# Fitting a minibinder to an acidic site on a response regulator

How can a small helical protein grip a surface that mixes carboxylates with nonpolar side chains? Covering the nonpolar parts releases water, but burying a charge without a partner is costly. This site, on a DNA-binding response regulator from Hymenobacter, poses that problem along an acidic helix and its neighbouring loops.

Target sequence: MTLFLPSAPTPPPACVSSAAAGLLPVRQVMARSETTIRVLVVEDEPLYAEQLEAALEDLGYEPVGPAADARIALALHRTETVDLALLDVQLRGATDGIQLAAQLLAHRPIPLVFLTSHADGPTFERAQEVGPAAYLTKPVDPDALQRALALAVRNFGAAPPAAAPPPPPATVPDALFVKENGLLEKIRLSLVQSVAAEDKLCALTLADRTVHVRMPLRELVMHLPADRFVQIQRSYYVNVEHIERLDPVRHLVQVGKQLLPVSRLYQDELLRRLRTIG

Starting 72-residue binder: MPFDEHDREWFMELIERLLEYIERYEDTGSEEFRQLKEEFIRLMKELEGENINFRQLRREVRRLFREFLELM

Predicted starting complex, target first:
């Protein structure tokens, strides 16, 4: 069974029930960490709130709430340690989830993740103005929830204030939007150190994380600037801007903190791409 | 938990919704679903009483909810 309740009742199960669909381990006991992330859950439908809180516990988070309305949510935000908020956009009452988000941020900034049953254009535009870390549709896939929460926590402390730099010139793409489990994630190409094929996925390695893309390497490479990404192995490309050292005798290249072999087939092209002196 | 009389209504709605699901599967003949139904009915009767320990009730509801998920 999926972790989240479908909008319509499911048919009766067969005499042999399948294990919880395999999306999240049910009844798994997570060891508590002294820095457990506490997630405020704002949801006015009790059954769905219970499902969300159970899922959070399975993922190693500590739920705070549930808060059925803005009054309770704000009170919990004031009196409890809350590291992240998971908010239903559509709340009953005078204050909707977007208005509540603005009030939570005004009190104390934390990363936000919105949940919605259905997003129309105007509602989505209002939600974007608040600057949420992610925007998920119900019923929420547990893997998508895990990724959104993990990313929200990781990026919040590193993000600068909302002072946006000038946009780059429109003549050269600087970023890709990568779809993963229903989320679109912006990946700045200047931060990508390497790209490699891994079984049925491609891995884009950045300094602090790896992003996986369900796409053949040959197709992904067409989206990369050829003047910055050079092949070092059949299934491996590196960003020349992140090359720190090259040992042509041992056929090794250091890319960021990684030390990678260079196939003899590709070493001459790699050397031509590097400006060498002396 | 900072709940008041609103907590009673919240838990009543939660358990009523769970019982609707359980009753749809009760006809499969599973003794586990029938026992789970009886446990939730017991909790609903506790909610009709006075001096409710909502912290303990939440723990019991969460335990039973996880048992429900295991059976599904």
């Amino acid at each position: 069974m999926t972790l989240f309740l479908p909008s319509a009742p499911t048919p009766p199960p067969a005499c042999v029930s399948s294990a919880a669909a395999g999306l999240l381990p049910v009844r798994q006991v997570m060891a508590r960490s002294e820095t457990t992330i506490r997630v405020l859950v704002v949801e006015d439908e009790p059954l769905y709130a219970e499902q969300l809180e159970a899922a959070l516990e399975d993922l190693g988070y500590e739920p705070v709430g549930p808060a059925a309305d803005a009054r309770i949510a704000l009170a919990l935000h004031r009196t409890e340690t809350v590291d992240l908020a998971l908010l239903d956009v559509q709340l009953r009452g005078a204050t909707d989830g977007i208005q509540l988000a603005a009030q939570l941020l005004a009190h104390r900034p934390i990363p936000l993740v919105f949940l919605t049953s259905h997003a129309d254009g105007p509602t989505f535009e209002r939600a974007q103005e608040v600057g949420p870390a992610a925007y998920l549709t119900k019923p929420v896939d547990p893997d998508a929830l895990q990724r959104a929460l993990a990313l929200a926590v990781r990026n919040f402390g590193a993000a600068p204030p909302a002072a946006a730099p000038p946009p780059p010139p429109a003549t050269v793409p600087d970023a890709l939007f990568v779809k993963e489990n229903g989320l679109l994630e912006k990946i700045r190409l200047s931060l990508v150190q390497s790209v490699a094929a891994e079984d049925k996925l491609c891995a884009l390695t950045l300094a602090d994380r790896t992003v996986h893309v369900r796409m053949p390497l040959r197709e992904l490479v067409m989206h990369l600037p050829a003047d910055r990404f050079v092949q070092i192995q059949r299934s491996y490309y590196v960003n020349v801007e992140h090359i720190e050292r090259l040992d042509p005798v041992r056929h090794l290249v250091q890319v960021g903190k990684q030390l990678l072999p260079v196939s003899r087939l590709y070493q001459d092209e790699l050397l031509r791409r590097l400006r060498t002196i002396g | 938990m900072p709940f008041d009389e609103h907590d009673r209504e919240w838990f009543m709605e939660l358990i009523e919704r769970l019982l609707e699901y359980i009753e749809r599967y009760e006809d499969t003949g599973s003794e586990e679903f029938r026992q789970l139904k009886e446990e939730f009915i017991r909790l609903m009767k506790e909610l009709e009483g006075e001096n409710i320990n909502f912290r303990q009730l939440r723990r019991e509801v969460r335990r039973l909810f996880r048992e429900f998920l295991e059976l599904m």

All structures and substitution effects here come from computational prediction, not from measurement. Each trial modifies the baseline, the best design so far, and its substitutions carry forward only if they improve on it.

## Trial 1

Problem: Leu14, in the binder's first helix, rests against target Pro46, Leu47 and Glu50. What is the predicted effect of L14I on binding?

Solution: Negative, and strongly so. No reliable bound arrangement emerges. Isoleucine is equally nonpolar but branches nearer the backbone, so this spot probably requires leucine's shape.

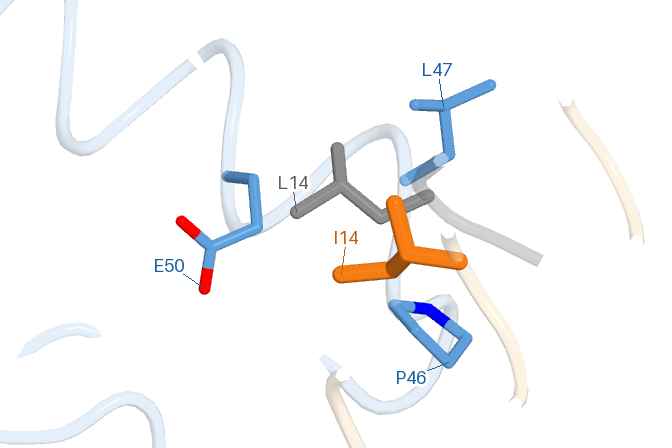
L14I beside target Pro46, Leu47 and Glu50, with the old side chain gray, the new one orange and target residues blue. In every panel, a dashed line is a polar contact in that particular model; some don't hold up in repeat predictions, and the text doesn't count them.

## Trial 2

Problem: Phe65, in the binder's third helix, lies against target Glu50, Gln51 and Ala54, while binder Glu70 makes no lasting contact. Determine whether predicted binding rises after F65Y and E70A.

Solution: No, it falls. The binder shifts, its Tyr65 misses target Gln51, and its Tyr21 leaves target Leu5. Ala70 makes no lasting contact either. The added hydroxyl is the likelier cause, though this pair cannot establish that.

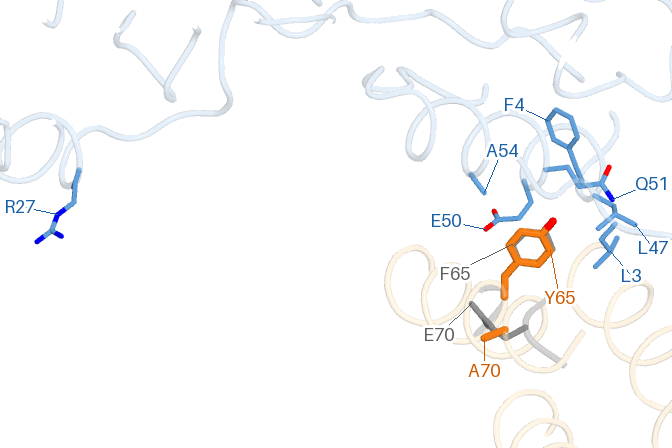
F65Y and E70A, with target residues including Glu50, Gln51 and Ala54.

## Trial 3

Problem: Binder Arg62, in the third helix, forms salt bridges with target Glu50, Glu53 and Glu57 and touches Ala54. True or false: R62A weakens predicted binding.

Solution: True, drastically. The model finds no convincing complex, presumably because alanine has neither the charge nor the reach to engage the three glutamates.

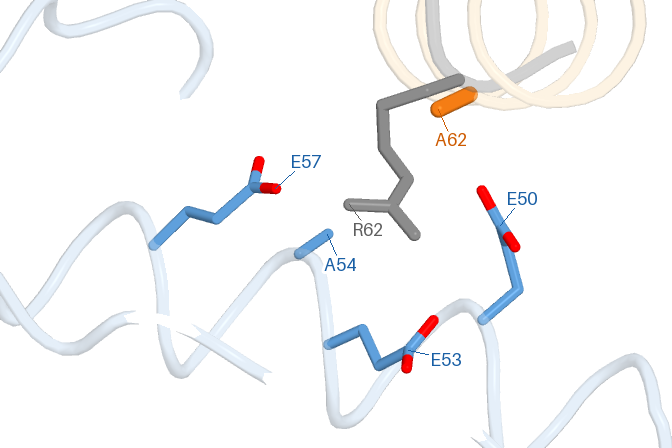
R62A laid onto the earlier design's pose, with target Glu50, Glu53, Ala54 and Glu57.

## Trial 4

Problem: Binder Asp7, early in the first helix, has no stable partner on the target. Is D7F a favourable change for predicted binding?

Solution: Yes, highly favourable, and it enters the baseline. Phe7 settles against target Pro66 and the binder repositions. Its Phe3 reaches target Leu76, while its His6 and Arg58 hydrogen-bond to the backbone of target Pro66 and Pro63, respectively. Adding a nonpolar ring and removing a negative charge near an acidic surface may both help.

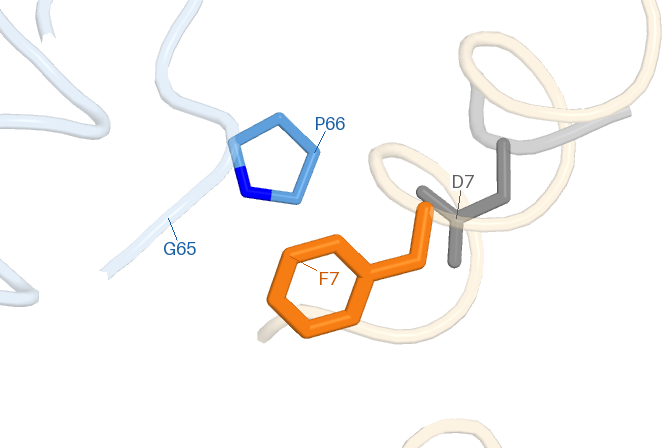
D7F beside target Gly65 and Pro66.

## Trial 5

Problem: In the binder's first helix, Leu18 touches target Leu47. In its third, Arg66 pairs with target Glu57 and Asp58 and hydrogen-bonds to the backbone of Ala54. Should L18E and R66Y be carried forward?

Solution: No; they are predicted to undermine binding severely, leaving no dependable placement. One puts a charge against a leucine and the other removes salt bridges, so either could be responsible.

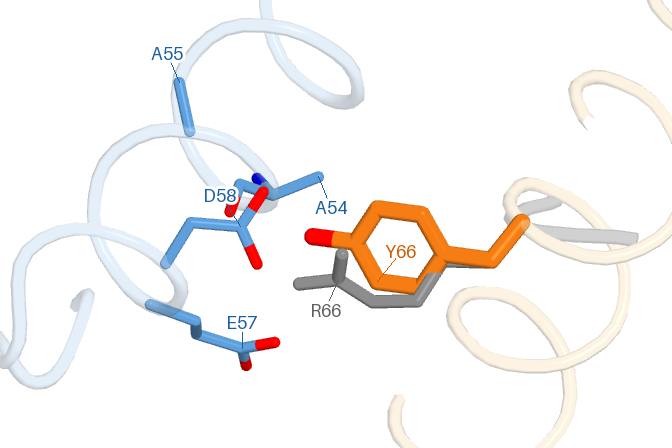
R66Y laid onto the earlier design's pose, with target Ala54, Ala55, Glu57 and Asp58.

## Trial 6

Problem: Binder Trp10, in the first helix, spans target Asp44, Pro46, Ala49, Pro66 and Ala68; binder Glu70 has no regular partner. How do W10T and E70K affect predicted binding?

Solution: Neutral, so the baseline stands. Thr10 keeps only target Pro66, binder Phe7 and Arg58 lose contacts, and Lys70 gains none. The contacts do not explain this tolerance, although the more positive charge might offset lost packing.

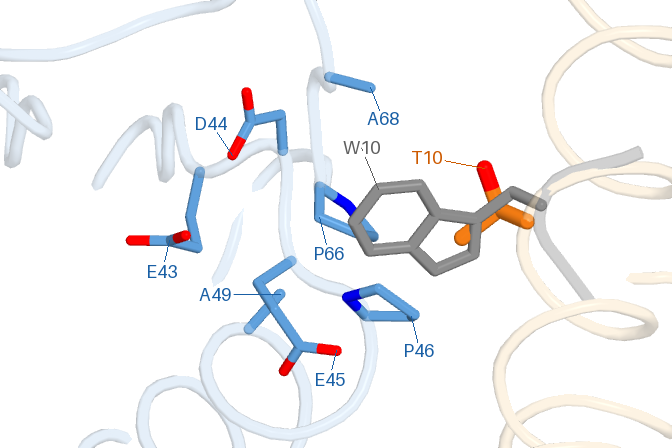
W10T with target residues including Asp44, Pro46, Ala49, Pro66 and Ala68.

## Trial 7

Problem: The baseline's Phe65 covers target Glu50, Gln51 and Ala54. Determine whether predicted binding rises after F65Y alone.

Solution: No, it falls. Tyr65 touches the same three residues, so lost contacts are not the explanation. Its hydroxyl may give up water without finding a good partner.

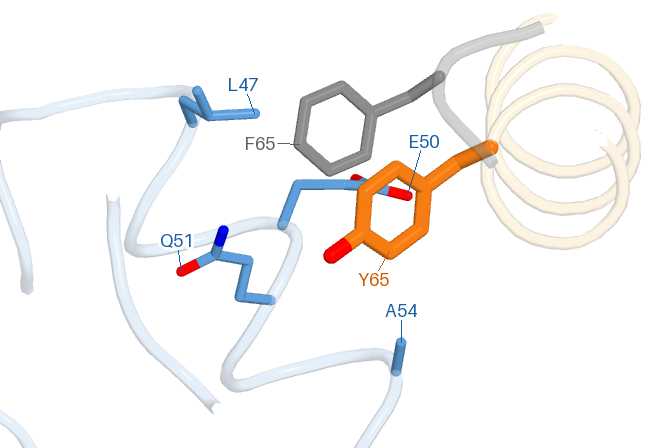
F65Y with target Leu47, Glu50, Gln51 and Ala54.

## Trial 8

Problem: Consider the same binder phenylalanine, over target Glu50, Gln51 and Ala54. True or false: F65H weakens predicted binding.

Solution: True, by a wide margin. His65 only grazes target Glu50 and Gln51, and binder Phe3, Arg58 and Arg66 each lose a contact. A smaller, more polar ring seems a poor cover for this stretch of helix.

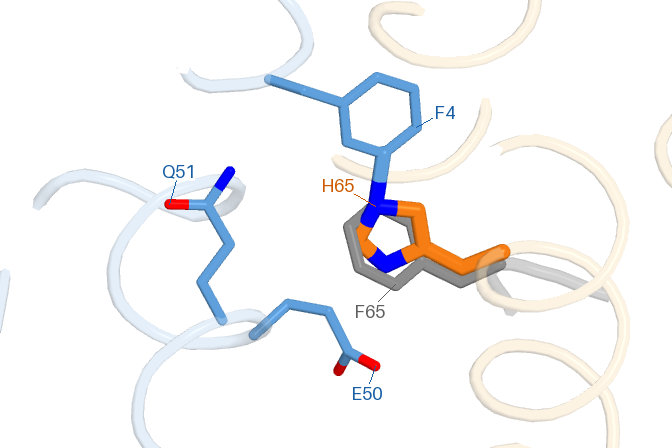
F65H, with the old binder laid onto the new pose, beside target Phe4, Glu50 and Gln51.

## Trial 9

Problem: Binder Trp10 and Leu14 share target Pro46, with Trp10 extending to Pro66 and Ala68, and Leu14 to Leu47 and Glu50. Are W10F and L14H favourable for predicted binding?

Solution: No, very unfavourable; the binder finds no well-defined position. Since position 10 tolerates threonine in trial 6 and position 14 rejects even isoleucine, the polar histidine is the stronger suspect, though it is not tested alone.

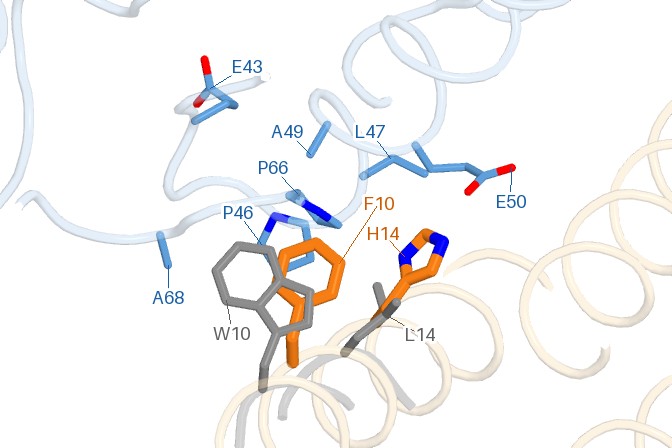
W10F and L14H with target residues including Pro46, Leu47, Glu50 and Pro66.

## Trial 10

Problem: Two of binder Phe65's neighbours, target Glu50 and Gln51, are polar, while Ala54 is not. Should F65K be carried forward?

Solution: No; it is expected to undermine binding badly. Lys65 touches only target Glu50, without a salt bridge, and binder Phe7 and Arg58 lose contacts. Along with tyrosine and histidine, this suggests that the position needs a broad, nonpolar face.

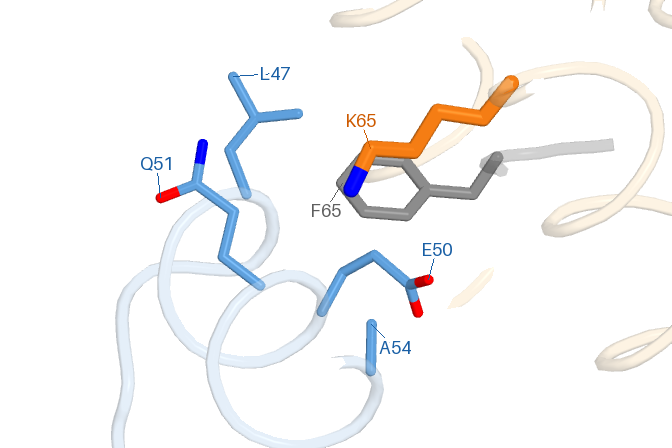
F65K with target Leu47, Glu50, Gln51 and Ala54.

## Trial 11

Problem: Binder Arg62 bridges target Glu50, Glu53 and Glu57 and also lies against the helix at Ala54. What is the predicted effect of R62K?

Solution: Negative, though milder than alanine's. Lys62 retains the salt bridges to target Glu53 and Glu57 but loses Glu50 and the packing. Binder Phe65 gains target Leu47, while binder Arg58 loses its hydrogen bond. Arginine's wide guanidinium group probably serves three carboxylates better than a single amine can.

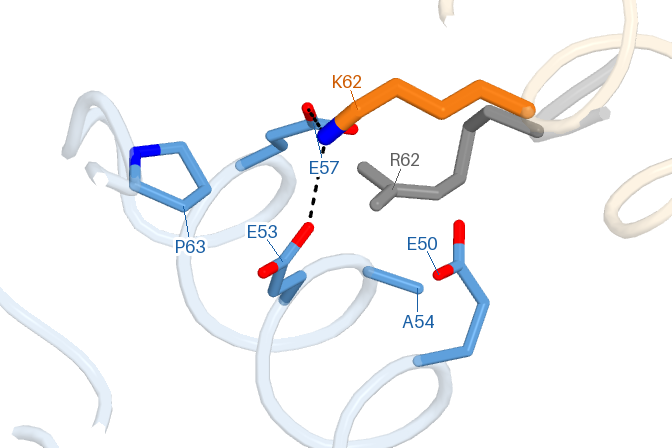
R62K with target residues including Glu50, Glu53 and Glu57.

## Trial 12

Problem: Binder His6, in the first helix, hydrogen-bonds to the backbone of target Pro66 and touches Ala68 and Ile72. Binder Glu39, in the second, has no consistent contact. Determine whether predicted binding rises after H6Y and E39A.

Solution: Yes, it rises, and both join the baseline. Tyr6 keeps histidine's contacts and adds a hydrogen bond to the backbone of target Ala68, although binder Phe7 leaves target Pro66 and binder Arg58 leaves target Pro63. Ala39 stays out of contact. The new bond may explain the gain, but removing a negative charge could contribute too.

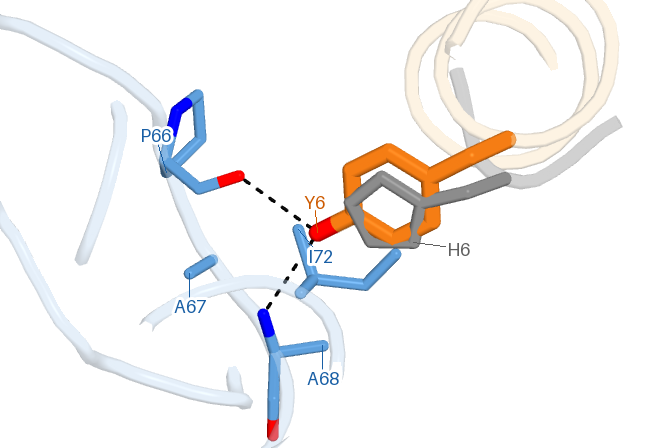
H6Y beside target Pro66, Ala67, Ala68 and Ile72.

## Trial 13

Problem: Binder Arg17, in the first helix, pairs with target Glu45 and leans on Leu47. True or false: R17K weakens predicted binding.

Solution: False; it barely shifts, and the baseline keeps arginine. Lys17 preserves both interactions, suggesting that either long, positive side chain suffices for a single carboxylate.

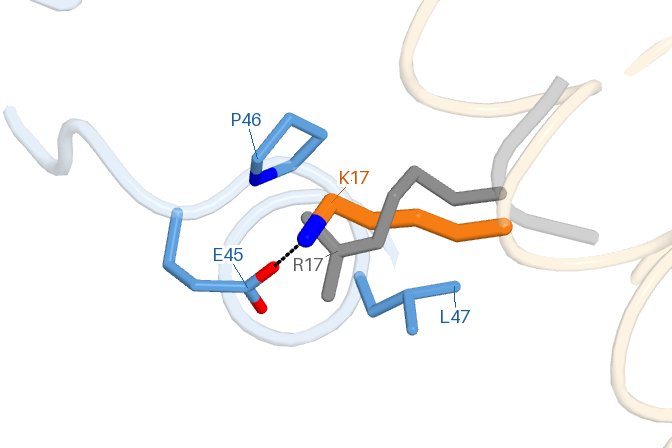
R17K with target Glu45, Pro46 and Leu47.

## Trial 14

Problem: Binder Leu14 sits on target Pro46, Leu47 and Glu50, and binder Arg62 engages target Glu50, Glu53 and Glu57. Are L14Y and R62Y favourable for predicted binding?

Solution: No, deeply unfavourable, with no credible complex. Tyr14 may crowd its spot, and Tyr62 cannot form salt bridges. Both positions are sensitive individually, so the blame cannot be apportioned.

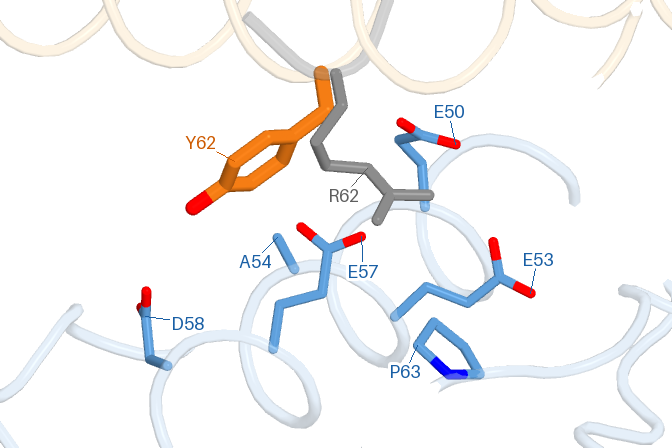
R62Y laid onto the earlier design's pose, with target residues including Glu50, Glu53 and Glu57.

## What this target wants

The best design, from trial 12, carries H6Y, D7F and E39A. It has a confidently modelled interface and is predicted to bind far better than the start.

Final binder: MPFDEYFREWFMELIERLLEYIERYEDTGSEEFRQLKEAFIRLMKELEGENINFRQLRREVRRLFREFLELM

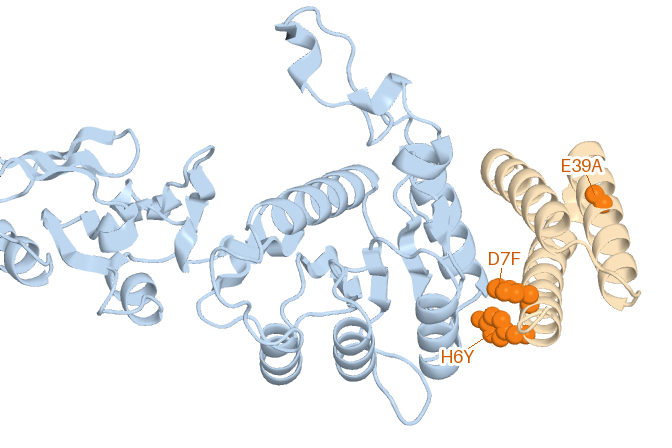
The final complex, with the target pale blue, the binder pale orange and side chains that differ from the start as orange spheres.

The predictions favour binder Leu14 against target Pro46 and Leu47, binder Phe65 over target Glu50 and Gln51, and binder Arg62 among the three glutamates. Near the target's Gly65–Ala68 loop, they favour phenylalanine at binder position 7 and probably tyrosine at 6.

Binder position 17 accepts arginine or lysine, and Trp10 appears replaceable, at least alongside E70K. Binder Leu18 and Arg66 are best retained, though they are only tested together. The predictions argue against reshaping position 14, adding polarity at 65, or giving up arginine's charge and breadth at 62.